# Fitting a minibinder to the LexA DNA-binding domain

A surface that mixes lysines, small polar groups and exposed hydrophobic side chains poses an awkward chemical problem: a partner has to cover the greasy parts without stranding charges away from water. The target here, a LexA repressor DNA-binding domain-containing protein from an uncultured Polaribacter species, presented such a surface to an 88-residue minibinder.

Target sequence: MKKFNLTKKQLKLFNFIKKYIDENNMAPSYEEMKVGTGVSSKCLIFVKINQLQERGWIEKLPGKSRSIIIKV

Starting binder: SRRERRRIRREIERLGREVAAGRSRNPARTARELQRLYRILVAANDDEDDPLLEMLMAVMNRLGRAIFGDRYDINDPDDMERFLRYRQ

Backbone model:
């Protein structure tokens, strides 16, 4: 799968997710991502997660919390 | 492009007026148009605090409440997913 460059705020979220998984051995919740990155709402977090997936950096399972996997 | 963003803004404003007035004659078709615009704006990806995407989500939230009930909340990821999958 081909990866595309991330914007500054997309990269901030990606790095938060990566660090969270490294420290906790599980994916963060949407609330934790919102708080940890300073984004104003969970629906904006949802949008950014979809963008990270479209750009090849993560996968998630629809409708499942804590389902994010980093793609290498 | 700036021209396409103005076109999208006009479409969002039109759909927003239909939903706000309670005059969506075909809610499933209105939802499909909102879903299409969502995919365009997400793919364009310019988007930190994109005012068009915020406008679109407000319209989706209002329509979602009309379709799914007053407890519908676009800020709930499950409800966001539910709207994006809605058909008919």
């Amino acid at each position: 799968m081909k990866k595309f460059n991330l914007t500054k705020k997309q990269l901030k979220l990606f790095n938060f997710i990566k660090k969270y998984i490294d420290e906790n051995n599980m994916a963060p919740s949407y609330e934790e991502m919102k708080v940890g990155t300073g984004v104003s709402s969970k629906c904006l977090i949802f949008v950014k997660i979809n963008q990270l997936q479209e750009r090849g950096w993560i996968e998630k399972l629809p409708g499942k919390s804590r389902s994010i996997i980093i793609k290498v | 492009s700036r021209r396409e963003r103005r076109r999208i803004r006009r479409e969002i404003e039109r759909l927003g007026r239909e939903v706000a007035a309670g005059r969506s004659r075909n809610p499933a078709r209105t939802a499909r148009e909102l879903q299409r615009l969502y995919r365009i704006l997400v793919a364009a990806n310019d988007d930190e605090d994109d005012p068009l995407l915020e406008m679109l989500m407000a319209v989706m939230n209002r329509l979602g409440r009309a379709i799914f009930g007053d407890r519908y909340d676009i800020n709930d990821p499950d409800d966001m997913e539910r709207f994006l999958r809605y058909r008919q």

Nothing was measured at the bench, so every structure and every change in binding described here is a computational prediction. Each candidate was made by mutating the working design, meaning the best binder up to that point.

## The approach to helix 4 and its neighbours

The first candidate combined p.Ile74Leu and p.Asn75Gly, and it was predicted to bind far better than the start. In the binder loop before helix 4, Leu74 settled against target Cys43, which isoleucine had only grazed, while Gly75 gave up a faint contact with target Ser41. Elsewhere, the binder gained contacts with target Leu44 and Val47 and lost a hydrogen bond to Asn50. Leucine's shape and glycine's flexibility may together have improved the fit. Both mutations were carried forward.

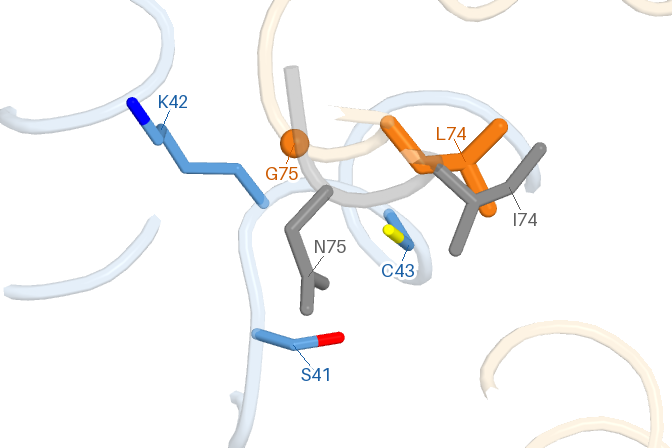
The mutations p.Ile74Leu and p.Asn75Gly beside target Ser41, Lys42 and Cys43, with old side chains gray, new ones orange and target residues blue. Throughout, dashed lines are the polar contacts of just the one model drawn; the text counts only contacts that most of the models share.

Pairing p.Pro77Val with p.Leu84Val brought a large predicted loss. On binder helix 4, Pro77 had rested against target Tyr30 and Phe46, and Leu84 against that same phenylalanine. The mutant could not be placed reliably. Valine has neither proline's ring nor leucine's reach, so either change might have spoiled the fit to these aromatic rings.

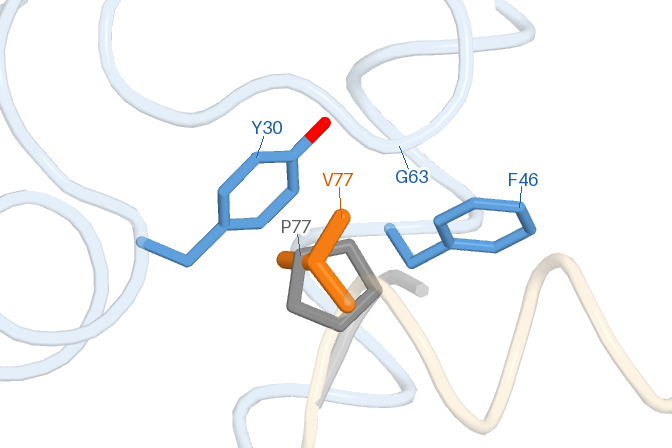
The site of p.Pro77Val, with target Tyr30, Phe46 and Gly63.

A candidate carrying p.Arg2Pro, p.Val42Ala and p.Asp46Ser scored about level with the working design and was not kept. Binder positions 2, in helix 1, and 46, in a loop, had no steady target contact before or after. On helix 2, the smaller Ala42 drew back from target Val47, a change perhaps offset by new polar contacts with target Lys9, Ser40 and Arg55.

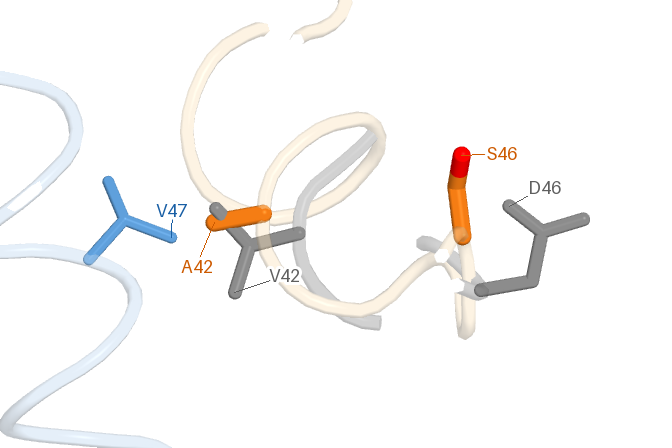
The mutations p.Val42Ala and p.Asp46Ser, shown with target Val47.

Together, p.Pro77Ser and p.Leu84Ile were predicted to destabilize the complex severely. No dependable binding arrangement emerged to show what became of the contacts with target Tyr30 and Phe46. Serine offers an aromatic ring little nonpolar surface, and isoleucine branches closer to the backbone than leucine, but their effects could not be separated.

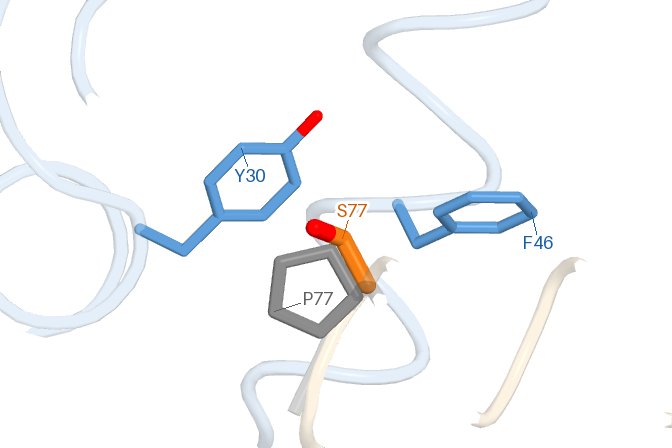
A view of p.Pro77Ser near target Tyr30 and Phe46.

## The acidic loop between helices 2 and 3

With p.Asp47Tyr and p.Gly75Gln, the binder scored far below the working design. Its Asp47 had hydrogen-bonded to target Thr7 and to the backbone of Lys8 and Lys9, near the start of a helix, where carboxylates often sit comfortably. Tyr47 only brushed target Gln51, and Gln75 made just glancing contacts. The binder shifted and lost several contacts with target Leu44, a move that either mutation could have caused.

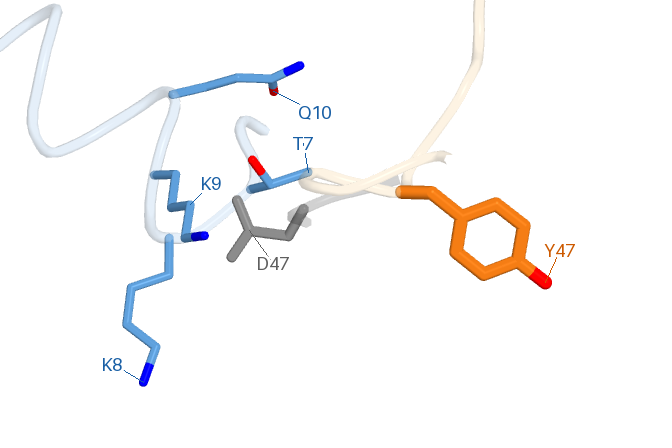
The mutation p.Asp47Tyr, with target Thr7, Lys8, Lys9 and Gln10.

The combination of p.Asp47Tyr and p.Asp49Asn was predicted to bind worse. This time the tyrosine lay against target Val47 and Gln51 and hydrogen-bonded to the latter. Binder Asn49, however, lost the aspartate's contact with target Leu44 and its salt bridge to Lys48. The new contacts apparently did not repay those the two aspartates had made.

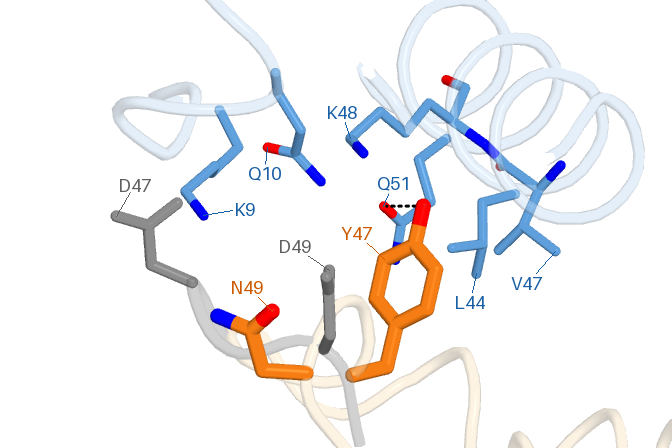
The mutations p.Asp47Tyr and p.Asp49Asn among target Leu44, Val47, Lys48 and Gln51, with the old binder laid onto the new pose.

Introducing p.Glu48Asp and p.Asp49Gln left predicted binding essentially unchanged. Binder Glu48 had scarcely reached target Lys9, whereas Asp48 formed salt bridges with target Lys9, Lys12 and Lys48 and hydrogen-bonded to Ser40. Meanwhile, binder position 49 lost its own salt bridge, and Asp46 took over target Thr7 from Asp47. The loop seemed to have redistributed its interactions without net benefit, and the working design stayed as it was.

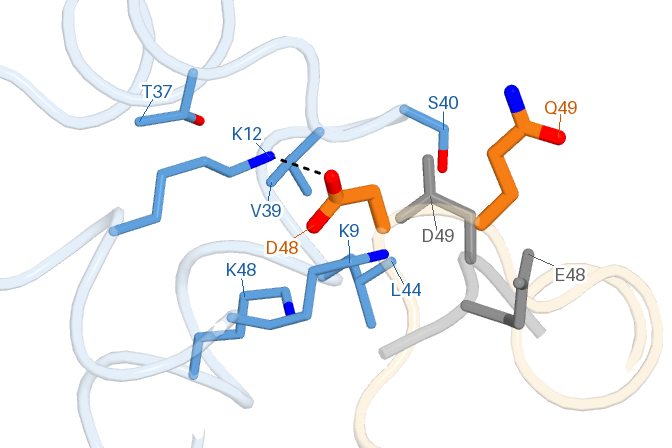
The mutations p.Glu48Asp and p.Asp49Gln near target Lys9, Lys12, Ser40 and Lys48, with the old binder overlaid on the new pose.

The trio p.Asp49Glu, p.Leu53Ile and p.Pro77Ala produced a large predicted loss. The original residues had touched target Leu44 and Lys48 from the loop, Val47 from helix 3, and Tyr30 and Phe46 from helix 4, respectively. The first two mutations preserved charge or hydrophobicity while altering shape, and the third removed proline's ring. Without a credible model of the complex, the cause remained unresolved.

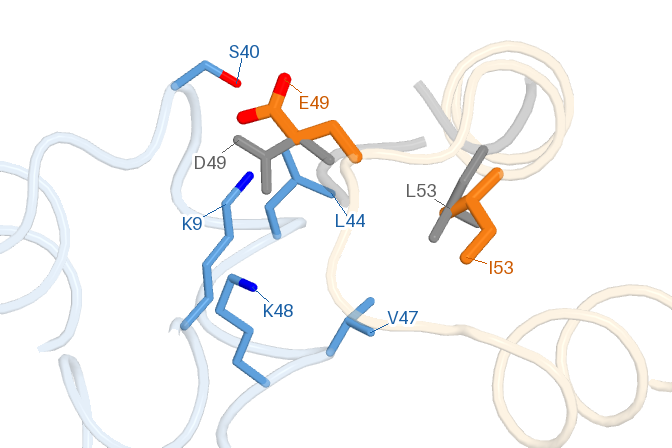
The sites of p.Asp49Glu and p.Leu53Ile, with target Leu44, Val47 and Lys48.

## The helices facing target Cys43, Phe46 and Gly63

Combining p.Asp46Ser with p.Asp78Ala gave a predicted gain. Binder position 46 still had no steady partner, but Ala78 on helix 4 nestled against target Gly63, a contact the aspartate had lacked. Binder Glu48 also gained a salt bridge to target Lys9, and Glu54 gained hydrogen bonds to target Ser40 and Ser41. A small neutral side chain may approach a glycine more easily than a hydrated carboxylate can, although Ala78 was never tested alone. Both mutations joined the working design.

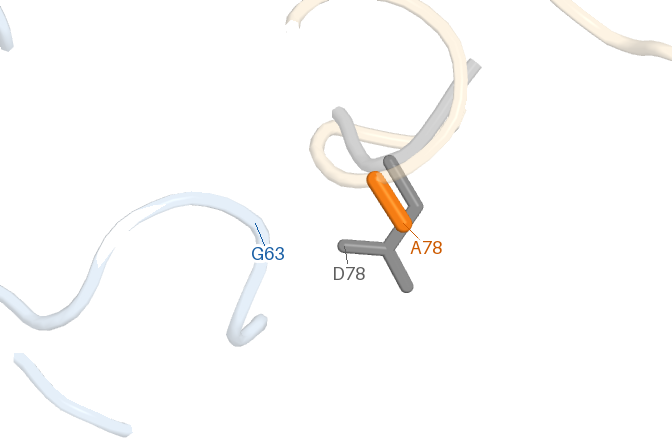
The mutation p.Asp78Ala beside target Gly63.

The candidate with p.Glu54Asp, p.Glu81Leu and p.Leu84Val was predicted to bind far worse. It had no well-defined position on the target, leaving only the old contacts as clues. Shortening binder Glu54 may have put target Ser40 and Ser41 out of reach. Leucine could not reproduce the salt bridge from binder Glu81 to target Lys60, and both helix 4 mutations altered side chains that had covered target Phe46.

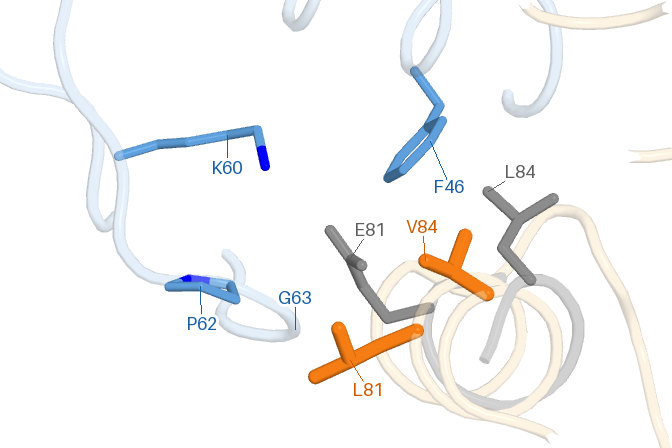
The mutations p.Glu81Leu and p.Leu84Val, with target Phe46, Lys60, Pro62 and Gly63.

Next, p.Gly75Glu with p.Met80Leu scored far below the working design. On binder helix 4, Met80 had spanned target Cys43 and Phe46, while Gly75 in the preceding loop lightly touched target Lys42 and Cys43. The mutant's placement was too uncertain to interpret. Branched leucine might have fitted less well than flexible methionine, or glutamate might have restricted the loop.

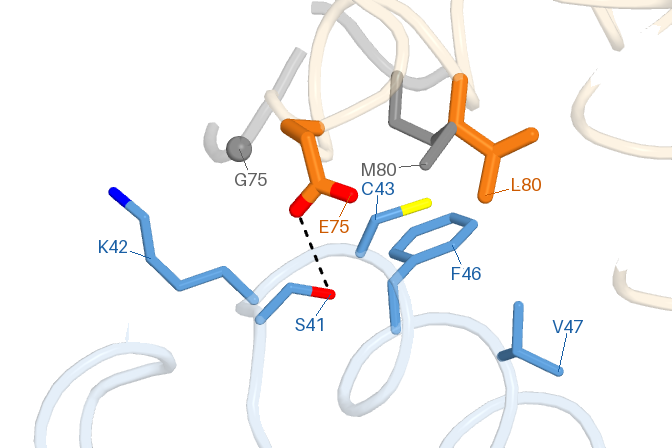
The sites of p.Gly75Glu and p.Met80Leu around target Lys42, Cys43 and Phe46.

The mutations p.Tyr38His, p.Val42Ala and p.Met57Phe were jointly predicted to stabilize the complex. On binder helix 2, His38 made less contact with target Val47 than tyrosine had, while Ala42 stayed against it. On helix 3, Phe57 covered target Cys43 and Leu44 as methionine had. A rigid ring may have suited that patch, but the contacts did not explain the gain: binder Leu53 even left target Val47, and Pro77 left target Phe46. All three mutations were carried forward.

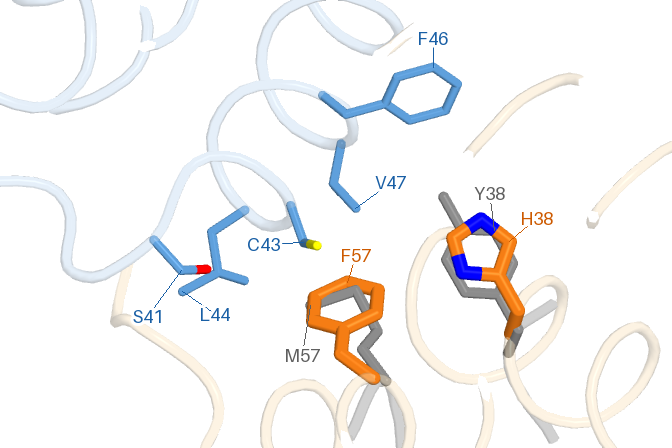
The mutations p.Met57Phe and p.Tyr38His near target Cys43, Leu44 and Val47.

## Around the target's serines and lysines

Applying p.Glu54Thr, p.Phe57Ala and p.Asp73Glu led to a large predicted loss. No trustworthy pose was found. Threonine may have been too short to keep the hydrogen bonds to target Ser40 and Ser41, and alanine would have covered much less of target Cys43 and Leu44. The binder's loop residue Asp73 had only skimmed target Lys42, though its mutation could also have contributed.

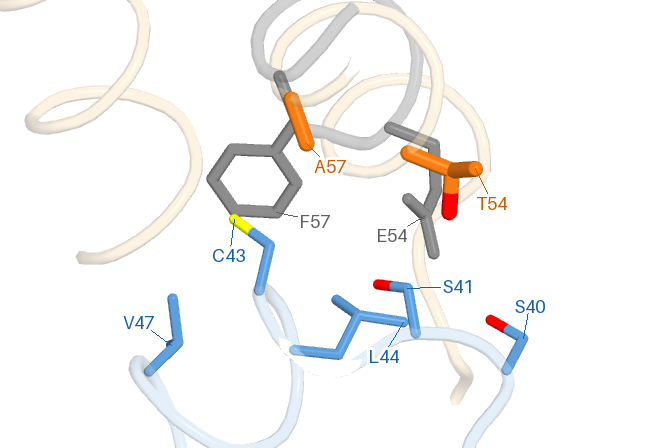
The sites of p.Glu54Thr and p.Phe57Ala, with target Ser40, Ser41, Cys43 and Leu44.

A binder bearing p.Glu54Lys, p.Glu81Arg and p.Leu84Val was predicted to bind far worse. Two acids became bases opposite a lysine-rich surface, including the acid that had paired with target Lys60, and the side chain at binder position 84 had less reach toward target Phe46. Charge repulsion was a plausible contributor, but there was no reliable structure in which to check it.

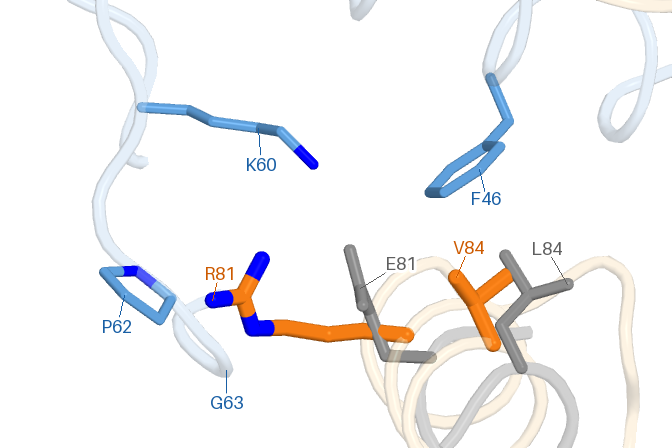
The mutations p.Glu81Arg and p.Leu84Val, shown with target Phe46, Lys60 and Pro62.

In the acidic loop, p.Asp47Trp and p.Asp49Trp yielded neither a clear predicted gain nor a loss, and were not adopted. Trp47 leaned on target Lys9 without the aspartate's hydrogen bonds, and Trp49 lost contact with target Ser40 and Leu44. Neighbours may have compensated, since binder Asn45 hydrogen-bonded to target Gln10 and binder Asp50 met target Leu44. The two replaced aspartates therefore appeared dispensable in this setting.

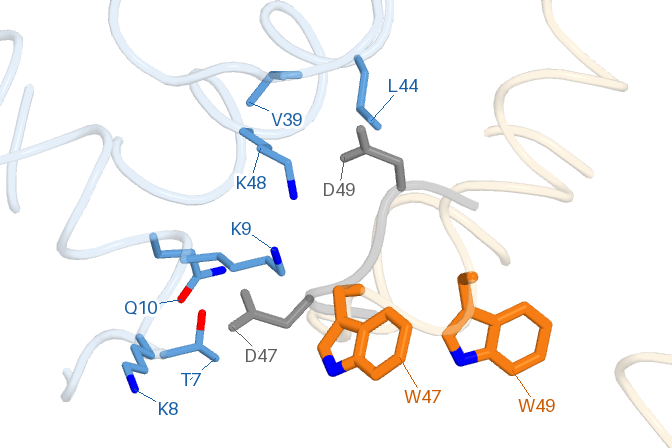
The mutations p.Asp47Trp and p.Asp49Trp, with target Thr7, Lys9, Leu44 and Lys48.

The set p.Ala42Trp, p.Asp47Lys and p.Pro77Ala was predicted to destabilize the complex greatly. It put a bulky ring where alanine had met target Val47, placed a positive charge where aspartate had bonded near target Lys8 and Lys9, and removed the proline facing target Tyr30 and Gly63. Any of these could have mattered, and the new contacts could not be determined.

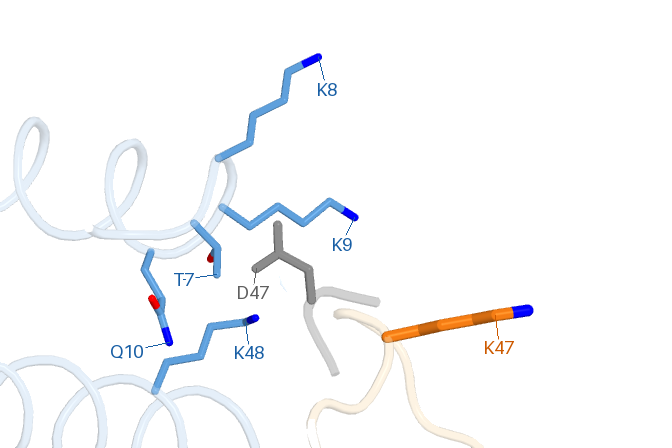
The mutation p.Asp47Lys near target Thr7, Lys8 and Lys9, with the variant laid onto the earlier design's pose.

With p.Glu54Gln and p.Glu81Lys, the candidate scored far below the working design. It found no convincing position on the target. Glutamine could in principle still hydrogen-bond to target Ser40 and Ser41, whereas lysine could not form a salt bridge with target Lys60. That made the charge reversal the more obvious suspect, without clearing the glutamine.

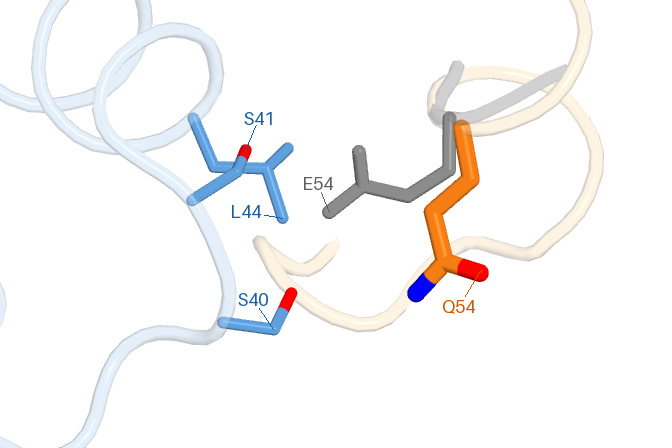
The mutation p.Glu54Gln beside target Ser40, Ser41 and Leu44, with the variant overlaid on the earlier design's pose.

For p.Phe57Ile plus p.Glu81Gln, the result was a large predicted loss. Binder Ile57 still touched target Cys43 and Leu44, but Gln81 kept only target Pro62, losing Phe46, Gly63 and the Lys60 salt bridge. Some hydrogen bonds to target Ser40 and Ser41 also vanished. Because glutamine is nearly the size of glutamate, this suggested a role for the charge, though isoleucine's shape may have shared the blame.

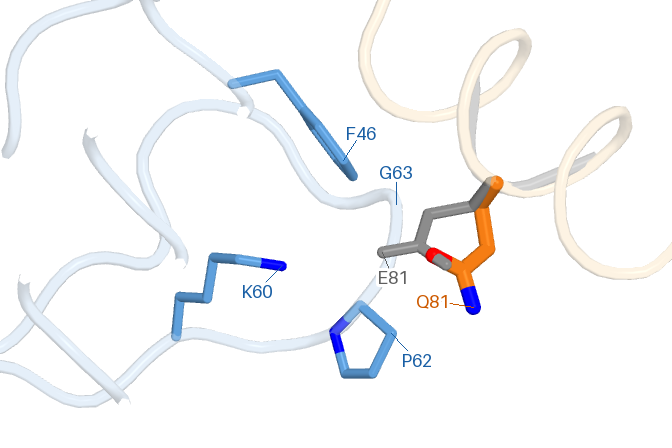
A view of p.Glu81Gln with target Phe46, Lys60, Pro62 and Gly63.

The candidate containing p.His38Tyr, p.Asp49Gln and p.Phe57Met was predicted to bind about as well as the working design, which was retained. The restored Tyr38 and Met57 both lay against target Val47, and methionine also covered target Cys43 and Leu44. Binder Gln49 lost contact with target Ser40 and Leu44, while Asp47 gained a salt bridge to target Lys48. Neither histidine nor phenylalanine seemed essential at these binder positions.

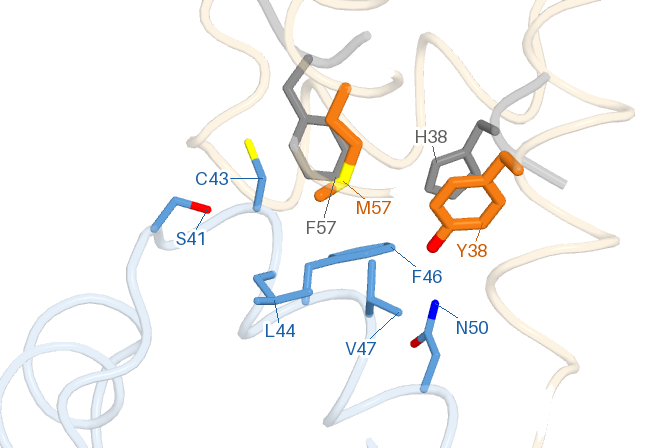
The mutations p.Phe57Met and p.His38Tyr around target Cys43, Leu44, Val47 and Asn50.

## The interface as a whole

The best design carried p.Tyr38His, p.Val42Ala, p.Asp46Ser, p.Met57Phe, p.Ile74Leu, p.Asn75Gly and p.Asp78Ala. It was predicted to bind far better than the start, with a confidently modelled interface.

Final binder: SRRERRRIRREIERLGREVAAGRSRNPARTARELQRLHRILAAANSDEDDPLLEMLFAVMNRLGRAIFGDRYDLGDPADMERFLRYRQ

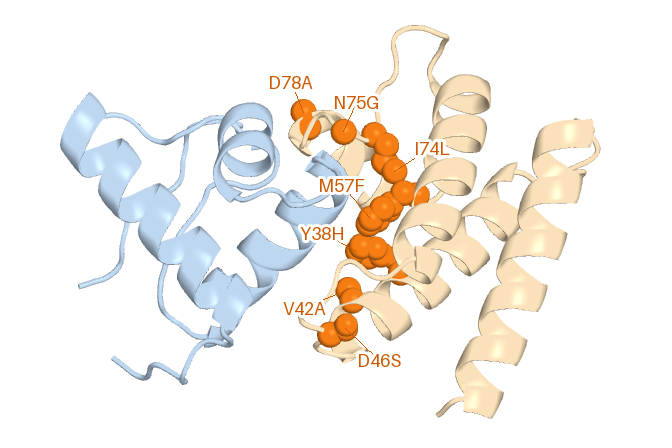
The whole final complex, with the target pale blue, the binder pale orange and side chains that differ from the start as orange spheres.

The predictions favored a closely fitted hydrophobic centre. Binder Leu53, Phe57, Leu74 and Met80 covered the patch at target Cys43 and Leu44, with methionine also workable at position 57, and Ala42 met target Val47. Binder Met80 and Leu84 lay against target Phe46, and Pro77 against target Tyr30. Small residues at binder positions 75 and 78 accompanied predicted gains.

Around that centre, the predictions favored long acidic side chains: binder Glu54 for target Ser40 and Ser41, and binder Glu81 for target Lys60. The binder's acidic loop at positions 47 to 49 suited the nearby lysines and backbone groups but was more forgiving, apparently because its residues could trade partners.

The changes to avoid were those that shortened, neutralized or reversed binder Glu54 and Glu81, replaced Pro77, Met80 or Leu84, or put alanine or isoleucine at position 57. Every candidate containing one suffered a large predicted loss, although each also carried other mutations, so the evidence spoke more firmly for preserving this arrangement as a whole than for any single residue.